Scientist: The target is eukaryotic heat shock protein 70, with this sequence: MSDHGEGPVIGIDLGMTYSCVAVWQHDHIVIIVNDQGMRTTPSYVAFTHIERLVGDAAKNQAARNPANSISDAKRLIGRRFSDPLVQSDINLWPFKIIEGPGDKPMIIVDYKGEEKHFSAEETSSMVLRMMREIAEAYLGTTVKNAVVTVPAYFNDSQRSEDGARAWDRP

The starting minibinder is: QRAPFIVLQWDEQGRINLEDHPQVGRPIFYDNLTIPEVERIIASATMPGQVDPADLSDDELERRFARAFRAHEAAERAAQ

Predicted structure:
């Protein structure tokens, strides 16, 4: 790929439980390993009395810090707090969810002894930032551009190109 | 969205920019904020039925990335 006008373009696959970052080099994909030598990074964010953790570090301590270790937050994106599926999930999660402005679900954690409120989008952006940093370490340069992969059939499953939602019904 | 990718860009301060990209240009988190449409698309990309990258072989994962990169390059050429 030759679209390096403003620096390299990376690819990010933001998965439900793991994320991955890659670059296109010399006609093939190079999957970039993280600082632990792993090709995938847990889609986890955790908050402690000392620091915020992302990825492997967050997952590694999640069992002993369940109330402040966030995974599955992507299930909240685009949903309302009052959504019956969200209300069902809240009862199963060890971290606390409350109603925010506009009926938006908000994640509540204890960070450095203070109560903090985060949206699911904010926690996803922390994972995306880490994936960017993994790529920057590999490439030895700043990265400003990424393509985020989406499911193949997402492209084929659209019912209309005029803006009507193809999935208004569940 | 017809493309197998969403464009993401960071500014000099590390904040996510809104960008009017010819293809998709919208999965943008500006200062950890997202627009509702972008949020819905991201949620759809992570819904059940999509295989997590940890459960893919290297070849399968490489094909997923290659499809996104090829489509992105094709969109860039068409925009020239």
């Amino acid at each position: 790929m030759s679209d390096h006008g403003e620096g390299p373009v990376i690819g990010i696959d933001l998965g439900m439980t793991y994320s991955c970052v890659a670059v296109w080099q010399h006609d093939h994909i190079v999957i970039i390993v993280n600082d632990q030598g792993m090709r995938t990074t847990p889609s986890y964010v955790a908050f402690t009395h000392i620091e915020r953790l992302v990825g492997d570090a967050a997952k590694n301590q999640a069992a002993r810090n369940p109330a402040n270790s966030i995974s599955d937050a992507k299930r909240l994106i685009g949903r309302r707090f009052s959504d019956p599926l969200v209300q069902s999930d809240i009862n199963l999660w060890p971290f606390k969810i409350i109603e925010g402005p506009g009926d938006k679900p908000m994640i509540i954690v204890d960070y450095k002894g203070e109560e903090k409120h985060f949206s699911a989008e904010e926690t996803s952006s922390m994972v995306l930032r880490m994936m960017r940093e993994i790529a920057e370490a590999y490439l030895g340069t700043t990265v400003k551009n990424a393509v985020v992969t989406v499911p193949a059939y997402f492209n084929d499953s659209q019912r209309s190109e005029d803006g009507a939602r193809a999935w208004d019904r569940p | 969205q017809r493309a197998p990718f969403i464009v993401l860009q960071w500014d000099e301060q590390g904040r996510i920019n809104l960008e009017d990209h010819p293809q998709v240009g919208r999965p943008i988190f500006y200062d950890n904020l997202t627009i509702p449409e972008v949020e819905r698309i991201i949620a759809s990309a992570t819904m059940p039925g999509q295989v997590d990258p940890a459960d893919l072989s290297d070849d399968e994962l490489e094909r997923r990335f290659a499809r996104a990169f090829r489509a992105h390059e094709a969109a860039e050429r068409a925009a020239q």

Colleague: All structures and binding effects here are predictions, not experimental measurements.

Scientist: What does Pro4Lys/Ala54Ser/Arg67Phe do to the binder?

Colleague: Predicted affinity is lower, so the starting design stays the parent. The binder sits differently: Pro4, in the opening loop, has a backbone hydrogen bond with target Val150, whereas Lys4 bonds with Lys144, Asn145 and Ala146, suggesting altered strand pairing. Ser54 keeps the contact with target Tyr18, and Phe67 loses a faint one with Ala152.

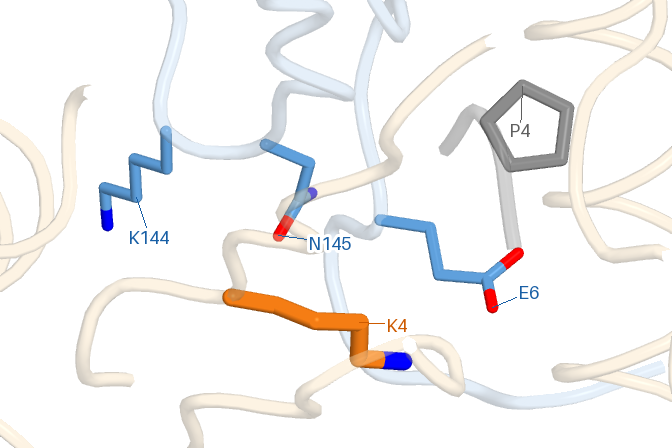
Pro4Lys near target Glu6, Lys144 and Asn145, with the old binder overlaid on the new pose, the old side chain gray, the new orange and target residues blue. In every panel, a dashed line is a polar contact in that particular model; the text counts only contacts that most of the models share.

Scientist: And Val7Phe/Gln50His/Arg64Ile?

Colleague: This is predicted to be beneficial, and it becomes the parent. In the first strand, Val7 only grazes target Ala146, while the larger Phe7 rests against both it and Asn145. Loop residue His50 keeps the contact with target Pro151 and adds a hydrogen bond to Asp13. In the second helix, Ile64 gives up arginine's salt bridge to Asp13 but still touches Thr149. Histidine may compensate for that loss, though no replacement can be credited alone.

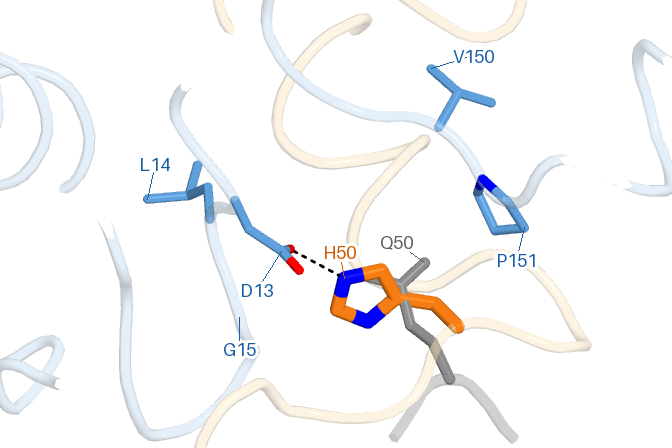
Gln50His with target Asp13, Leu14, Gly15, Val150 and Pro151.

Scientist: How does Arg2Val/Ile6Met/Leu61Tyr compare with that parent?

Colleague: It is expected to hurt badly, and no reliable binding arrangement emerges. In the parent, Arg2 only brushes target Asn155, but strand residue Ile6 pairs with Val148 and touches Val150, while Leu61 in the second helix lies against Cys20 and Ile31. Flexible methionine or bulky tyrosine might fit those sites poorly.

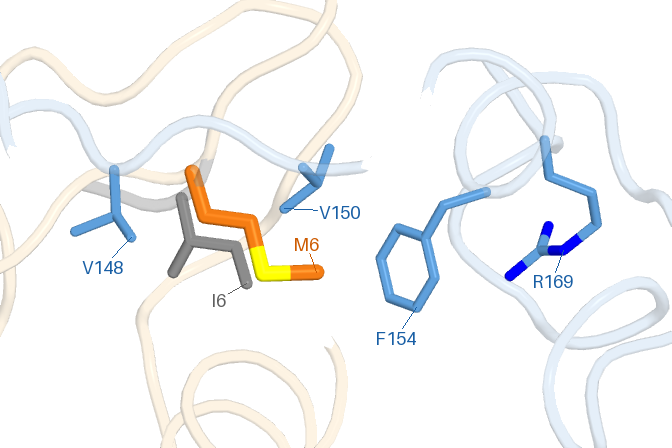
Ile6Met with target Val148, Val150, Phe154 and Arg169.

Scientist: What about Phe29Met/Asp58Glu?

Colleague: The pair is predicted to be neutral, so the parent stays. Position 29, in the binder's third strand, has no lasting target contact either way. Asp58, in the second helix, touches target Ile31 and forms a salt bridge with Arg39; the longer glutamate only skims them. That bridge may therefore be dispensable, although binder Leu8 also gains contact with target Ala146.

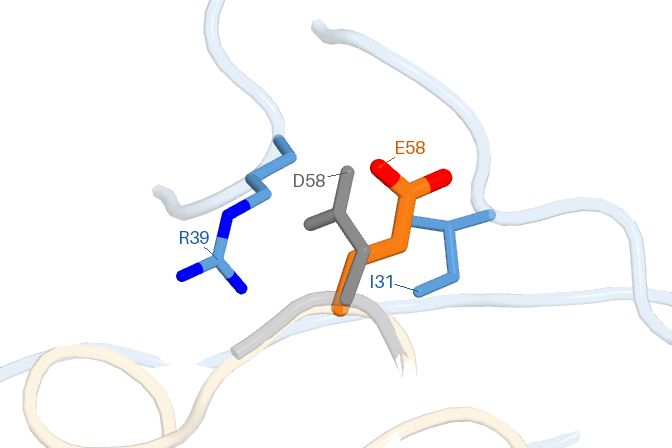
Asp58Glu with target Ile31 and Arg39.

Scientist: What happens with Ile35His/Asp52Val?

Colleague: Predicted affinity is far lower, and the binder cannot be placed with confidence. Ile35, in the first helix, has no stable target contact in the parent. Loop residue Asp52, however, hydrogen-bonds to the backbone of target Met16, Thr17 and Tyr18, and to Thr17's side chain. A carboxylate suits such a cluster of donors, and valine's side chain cannot accept those bonds.

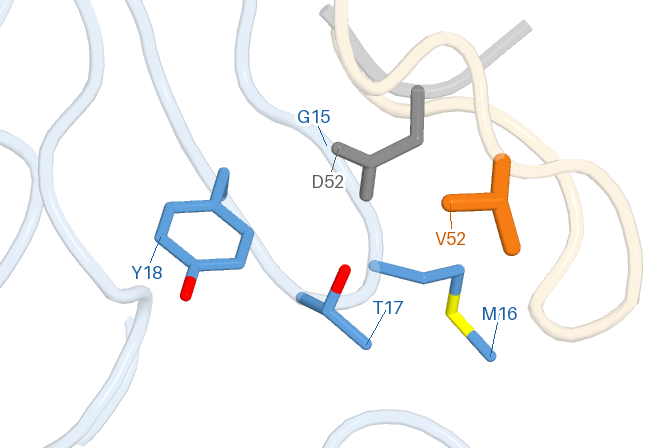
Asp52Val overlaid on the parent's pose, with target Gly15, Met16, Thr17 and Tyr18.

Scientist: And Arg67Ile/Phe69Tyr, both in the second helix?

Colleague: The modelled interaction gets weaker as the binder shifts. Phe69 nestles among target Val9, Ile10, Gly11, Val23, Trp24, Ile29 and Val147, but Tyr69 keeps only Trp24. Its hydroxyl may be hard to accommodate in that nonpolar pocket. Position 67 also loses contact with target Ala152, so the cost could be shared.

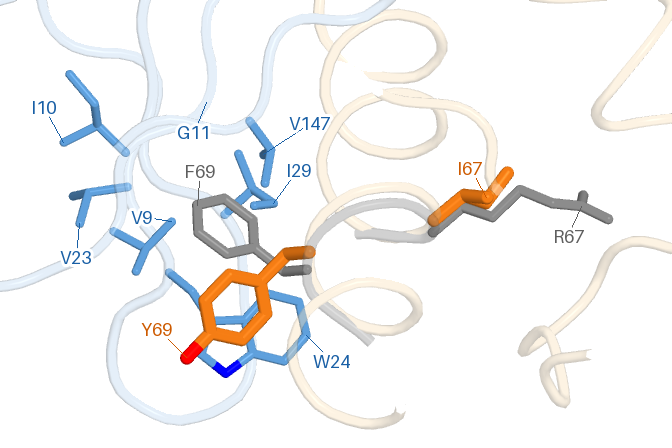
Phe69Tyr and Arg67Ile with target Val9, Ile10, Gly11, Val23, Trp24, Ile29 and Val147.

Scientist: How does Ile35Asn/Asp52Gln/Phe65Val fare?

Colleague: It is predicted to diminish binding sharply, leaving no trustworthy pose. Besides changing Ile35 and removing Asp52's charge, it shrinks Phe65 in the second helix. That ring covers the target's strands at Gly11 to Asp13, Cys20 to Ala22, Ile29 and Thr149, a surface probably too broad for valine.

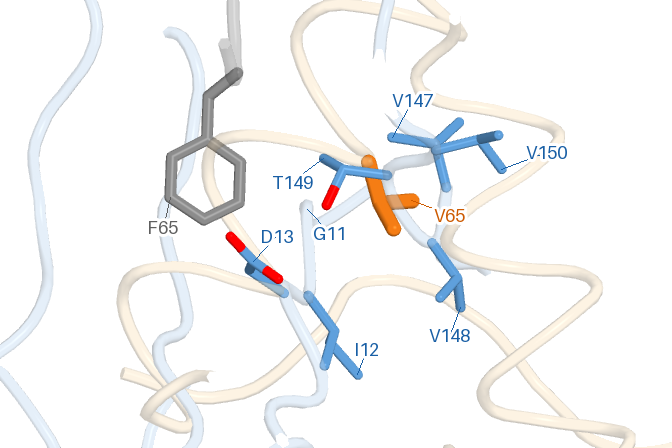
Phe65Val overlaid on the parent's pose, with target Gly11 to Asp13 and Val147 to Val150.

Scientist: What about Phe5Trp/Asp52Gln?

Colleague: Predicted affinity is again much lower. In the first strand, Trp5 touches target Val147 just as phenylalanine does. Gln52 still bonds to the backbone of target Met16 and Thr17, but loses Tyr18 and the Thr17 side-chain bond, while binder His50 loses its bond to Asp13. A longer, neutral amide seems an incomplete substitute for aspartate, though tryptophan may contribute.

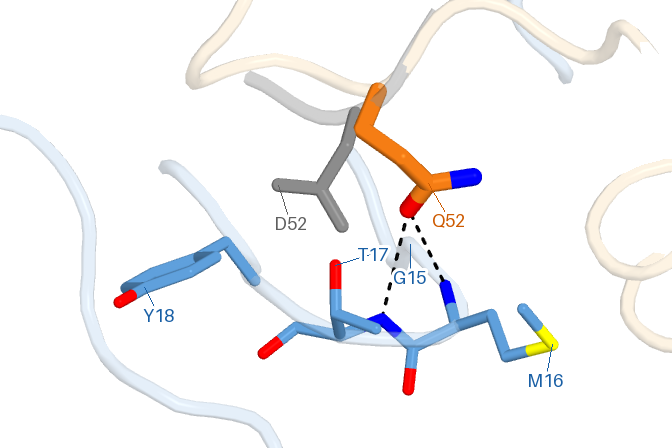
Asp52Gln with target Gly15, Met16, Thr17 and Tyr18.

Scientist: And Glu39Asp/Asp52Ile?

Colleague: This is predicted to be deleterious. Glu39, in the first helix, lies against the like-charged target Glu121, and the shorter aspartate loses that contact. Ile52 merely touches target Met16, without hydrogen bonds, and the shifted binder loses His50's contacts with Asp13 and Pro151. Relief of repulsion might explain why the penalty is milder than in the earlier Asp52 mutants.

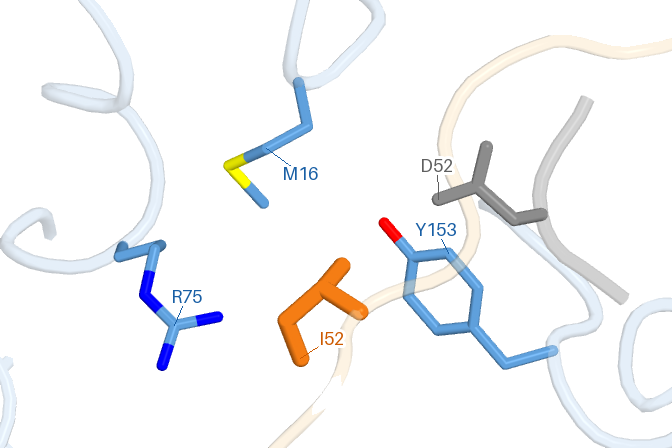
Asp52Ile with target Met16, Arg75 and Tyr153, the old binder overlaid on the new pose.

Scientist: What comes of Pro53His/Ala54Asn/Glu76Arg?

Colleague: The modelled interaction gets much weaker. Loop residue Pro53 fits against target Asp13, Tyr18, Ser19 and Cys20. His53 abandons most of that surface and bonds to Asp13, while His50 loses its own bond there as the binder moves. Asn54 still touches target Tyr18, and Arg76 loses a contact with His4. Proline's compact, rigid ring may help shape this loop.

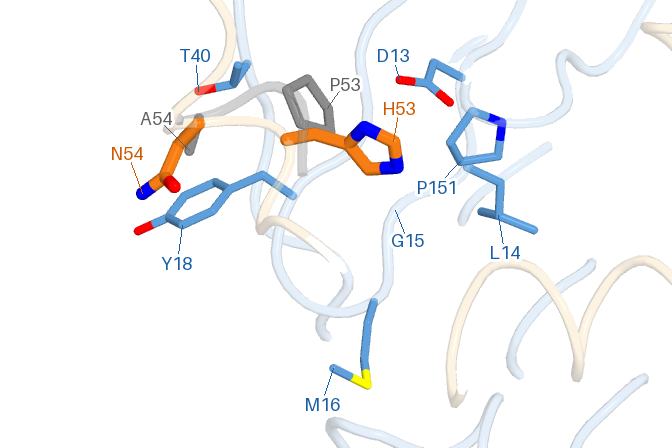
Pro53His and Ala54Asn with target Asp13 to Met16, Tyr18, Thr40 and Pro151.

Scientist: And Pro36Glu/Glu39Ile, both in the first helix?

Colleague: They are predicted to boost binding greatly, and this mutant becomes the parent. Ile39 removes a negative charge beside target Glu121 and settles against Ile77, Glu121, Ser124, Ser125 and Leu128. Unlike proline, Glu36 reaches target Glu121 and Glu122, despite their matching charge. The pose adjusts, with binder Ile35 meeting target Ser125 and binder Arg40 forming a salt bridge to Glu121, although Leu8 and Trp10 leave target Leu128. Better nonpolar packing and less repulsion at position 39 are plausible causes, but neither replacement appears alone.

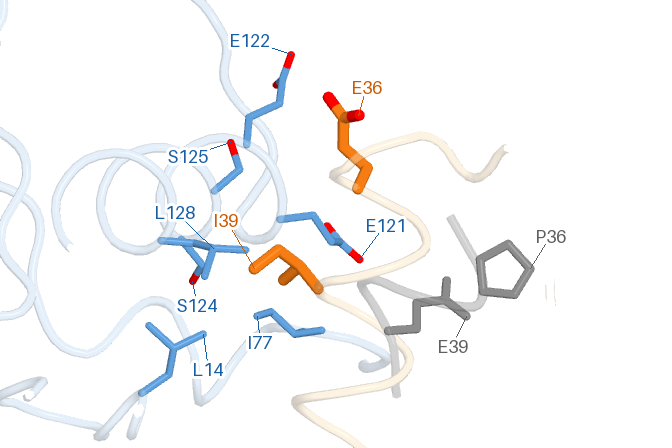
Glu39Ile and Pro36Glu with target Leu14, Ile77, Glu121, Glu122, Ser124, Ser125 and Leu128, the old binder overlaid on the new pose.

Scientist: From this parent, what does Ile42Asn/Glu62Lys/Phe69Asp do?

Colleague: Predicted affinity is far lower, with no dependable pose. In the parent, Ile42 in the first helix touches target Leu14 and Val148, and Glu62 in the second touches Ile29 and Ile31. The mutant makes the former polar, reverses the latter's charge, and puts a carboxylate where Phe69 fills a nonpolar pocket. Burying that charge would probably be costly.

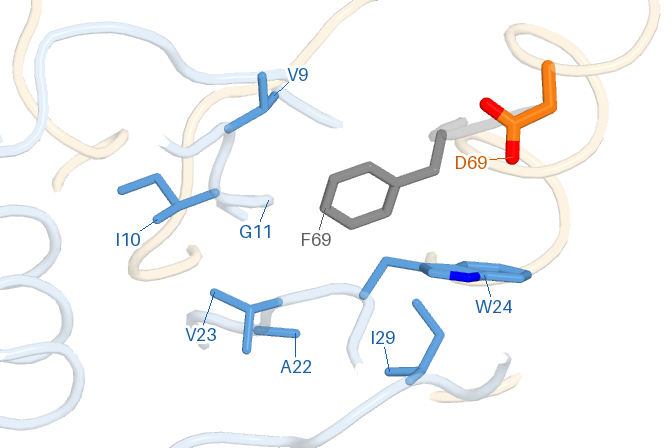
Phe69Asp overlaid on the parent's pose, with target Val9 to Gly11, Ala22 to Trp24 and Ile29.

Scientist: How about Ile42Phe/His50Arg?

Colleague: It is expected to hurt considerably. Phe42 keeps target Leu14 but trades Val148 for Ile77, Ser124, Ser125 and Leu128, the surface Ile39 uses. Arg50 forms a salt bridge with target Asp13 and bonds to Leu14's backbone. Yet the binder shifts, parting Ile35 from target Ser125 and Glu36 from Glu121. The new contacts may come at the expense of the first helix's fit.

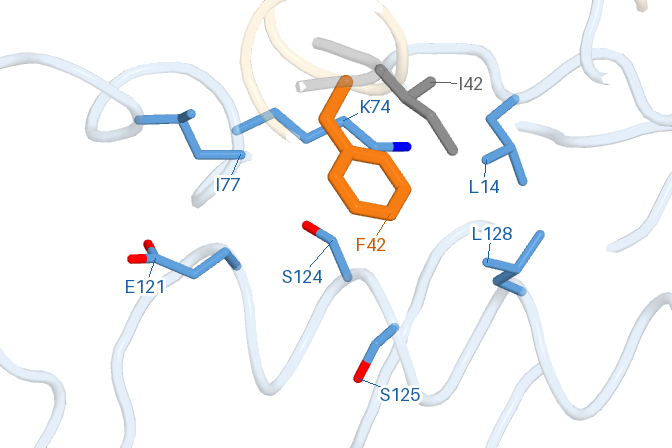
Ile42Phe with target Leu14, Lys74, Ile77, Glu121, Ser124, Ser125 and Leu128, the old binder overlaid on the new pose.

Scientist: And Arg2Trp/Pro4Leu/Leu61Trp?

Colleague: The prediction is strongly deleterious, and the binder's position becomes uncertain. In the parent, Arg2 touches target Val150, and Pro4 bonds to its backbone while touching Ala152 and Trp167. Leu61's site beside target Cys20 and Ile31 may be too tight for tryptophan, as for tyrosine, but both mutants also alter the binder's N-terminal end.

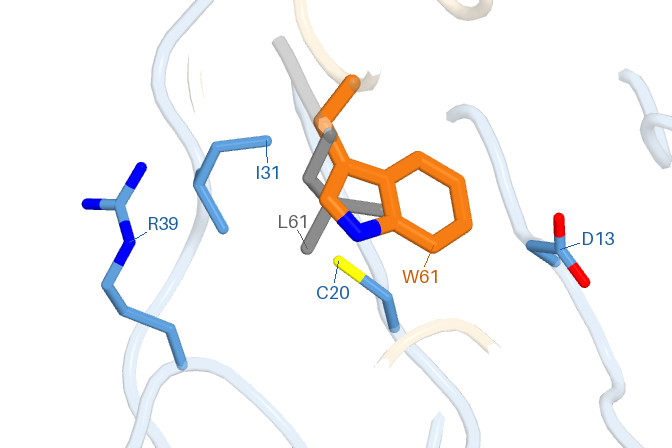
Leu61Trp with target Asp13, Cys20, Ile31 and Arg39.

Scientist: What is the effect of Ile6Thr/Ala66Ile?

Colleague: Predicted affinity is much lower. Thr6 preserves the backbone bond with target Val148 but loses contact with Val150, so strand pairing alone may not suffice. In the second helix, Ile66 touches target Trp24 and Ile29 as alanine does, though its bulk might disturb nearby Glu62, which leaves target Ile31. These modest changes do not fully explain so large a drop.

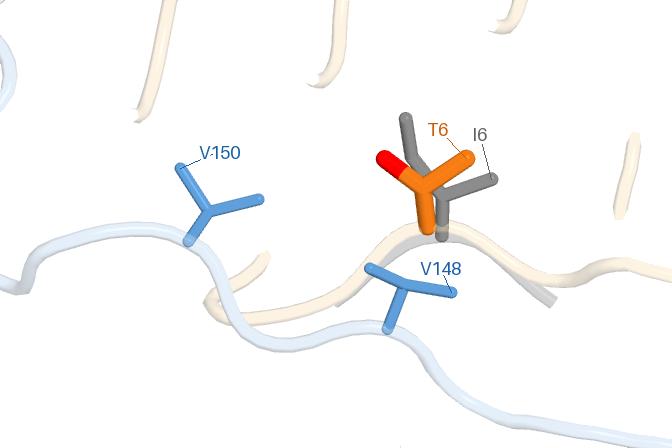
Ile6Thr with target Val148 and Val150.

Scientist: And Ala54Leu/Phe65Ile?

Colleague: This is predicted to diminish binding severely, with no convincing pose. Leucine enlarges the loop residue beside target Tyr18, and isoleucine removes the ring lying over Gly11 and its neighbors. As with valine at position 65, a branched side chain probably cannot replace that flat surface, though Leu54 could share responsibility.

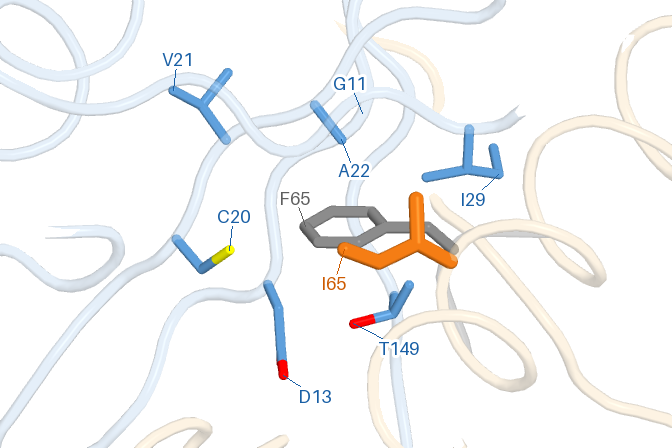
Phe65Ile with target Gly11, Asp13, Cys20, Val21, Ala22, Ile29 and Thr149.

Scientist: What does Ile35Gln/Glu36Ser/Ile64Phe do?

Colleague: The modelled interaction gets far weaker. Gln35 loses isoleucine's contacts with target Ser125 and Leu128, Ser36 no longer reaches Glu121 or Glu122, and binder Arg40's salt bridge disappears. Phe64 adds contact with target Asp13 while keeping Thr149, but that apparently cannot offset a loosened first helix.

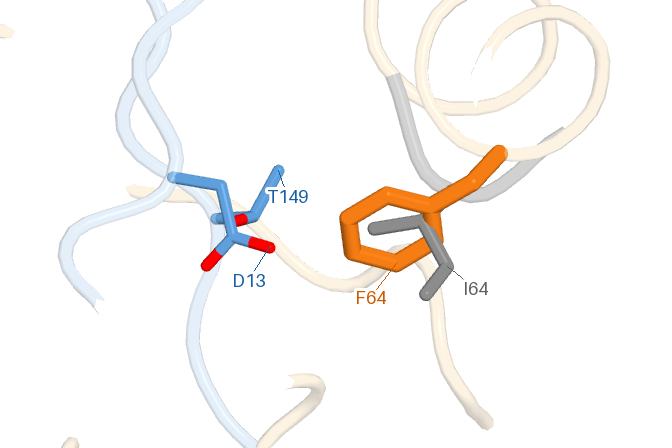
Ile64Phe with target Asp13 and Thr149.

Scientist: And Phe5Ile/Asp52Trp/Phe69Leu?

Colleague: It is expected to hurt greatly. Ile5 keeps the contact with target Val147, but Trp52 loses all of aspartate's hydrogen bonds. Leu69 touches only target Trp24 and Val147, leaving most of the pocket. The binder shifts, also breaking Gln9's bond to target Asn145 and Thr46's to Lys74. Weakening both the loop and pocket anchors is a likely cause.

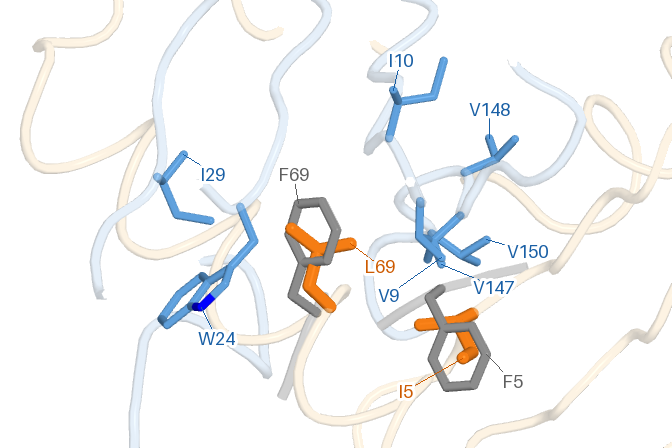
Phe69Leu and Phe5Ile with target Val9, Ile10, Trp24, Ile29, Val147, Val148 and Val150.

Scientist: Which design comes out best overall?

Colleague: The one carrying Val7Phe/Pro36Glu/Glu39Ile/Gln50His/Arg64Ile, with a confidently modelled interface and far higher predicted affinity than the start: QRAPFIFLQWDEQGRINLEDHPQVGRPIFYDNLTIEEVIRIIASATMPGHVDPADLSDDELERIFARAFRAHEAAERAAQ

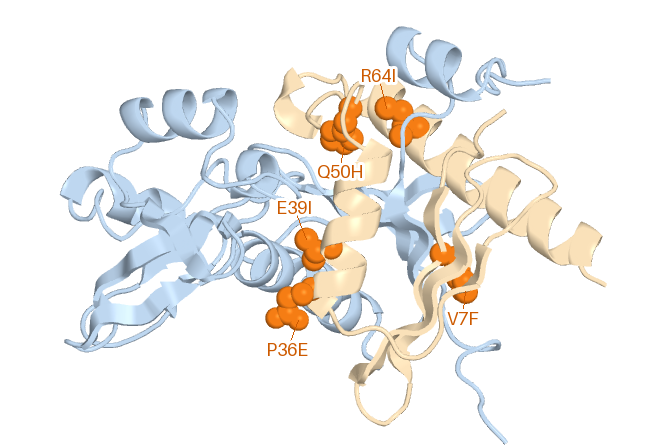
The final complex, with the target pale blue, the binder pale orange and side chains differing from the start as orange spheres.

Scientist: So what does this target want from a binder?

Colleague: Since the replacements come in groups, individual preferences are inferences. The predictions favor a binder strand pairing with target Lys144 to Val150, with Pro4 at its approach and nonpolar Ile6 and Phe7 along it. In the first helix, they favor Ile35, Ile39 and Ile42 against the surface around target Leu14, Ile77 and Leu128, with Arg40 meeting Glu121. In the loop, they favor His50 by target Asp13, a short carboxylate at position 52 for Met16 to Tyr18, and compact Pro53. In the second helix, they favor Leu61, a small residue at 66, and phenylalanines at 65 and 69 covering the target's strands.

The predictions argue against replacing Asp52, shrinking either of those rings, adding polarity at 69, keeping an acid at 39, or forcing aromatic bulk into 42 or 61. An extra salt bridge or contact seems of little value when it displaces these anchors.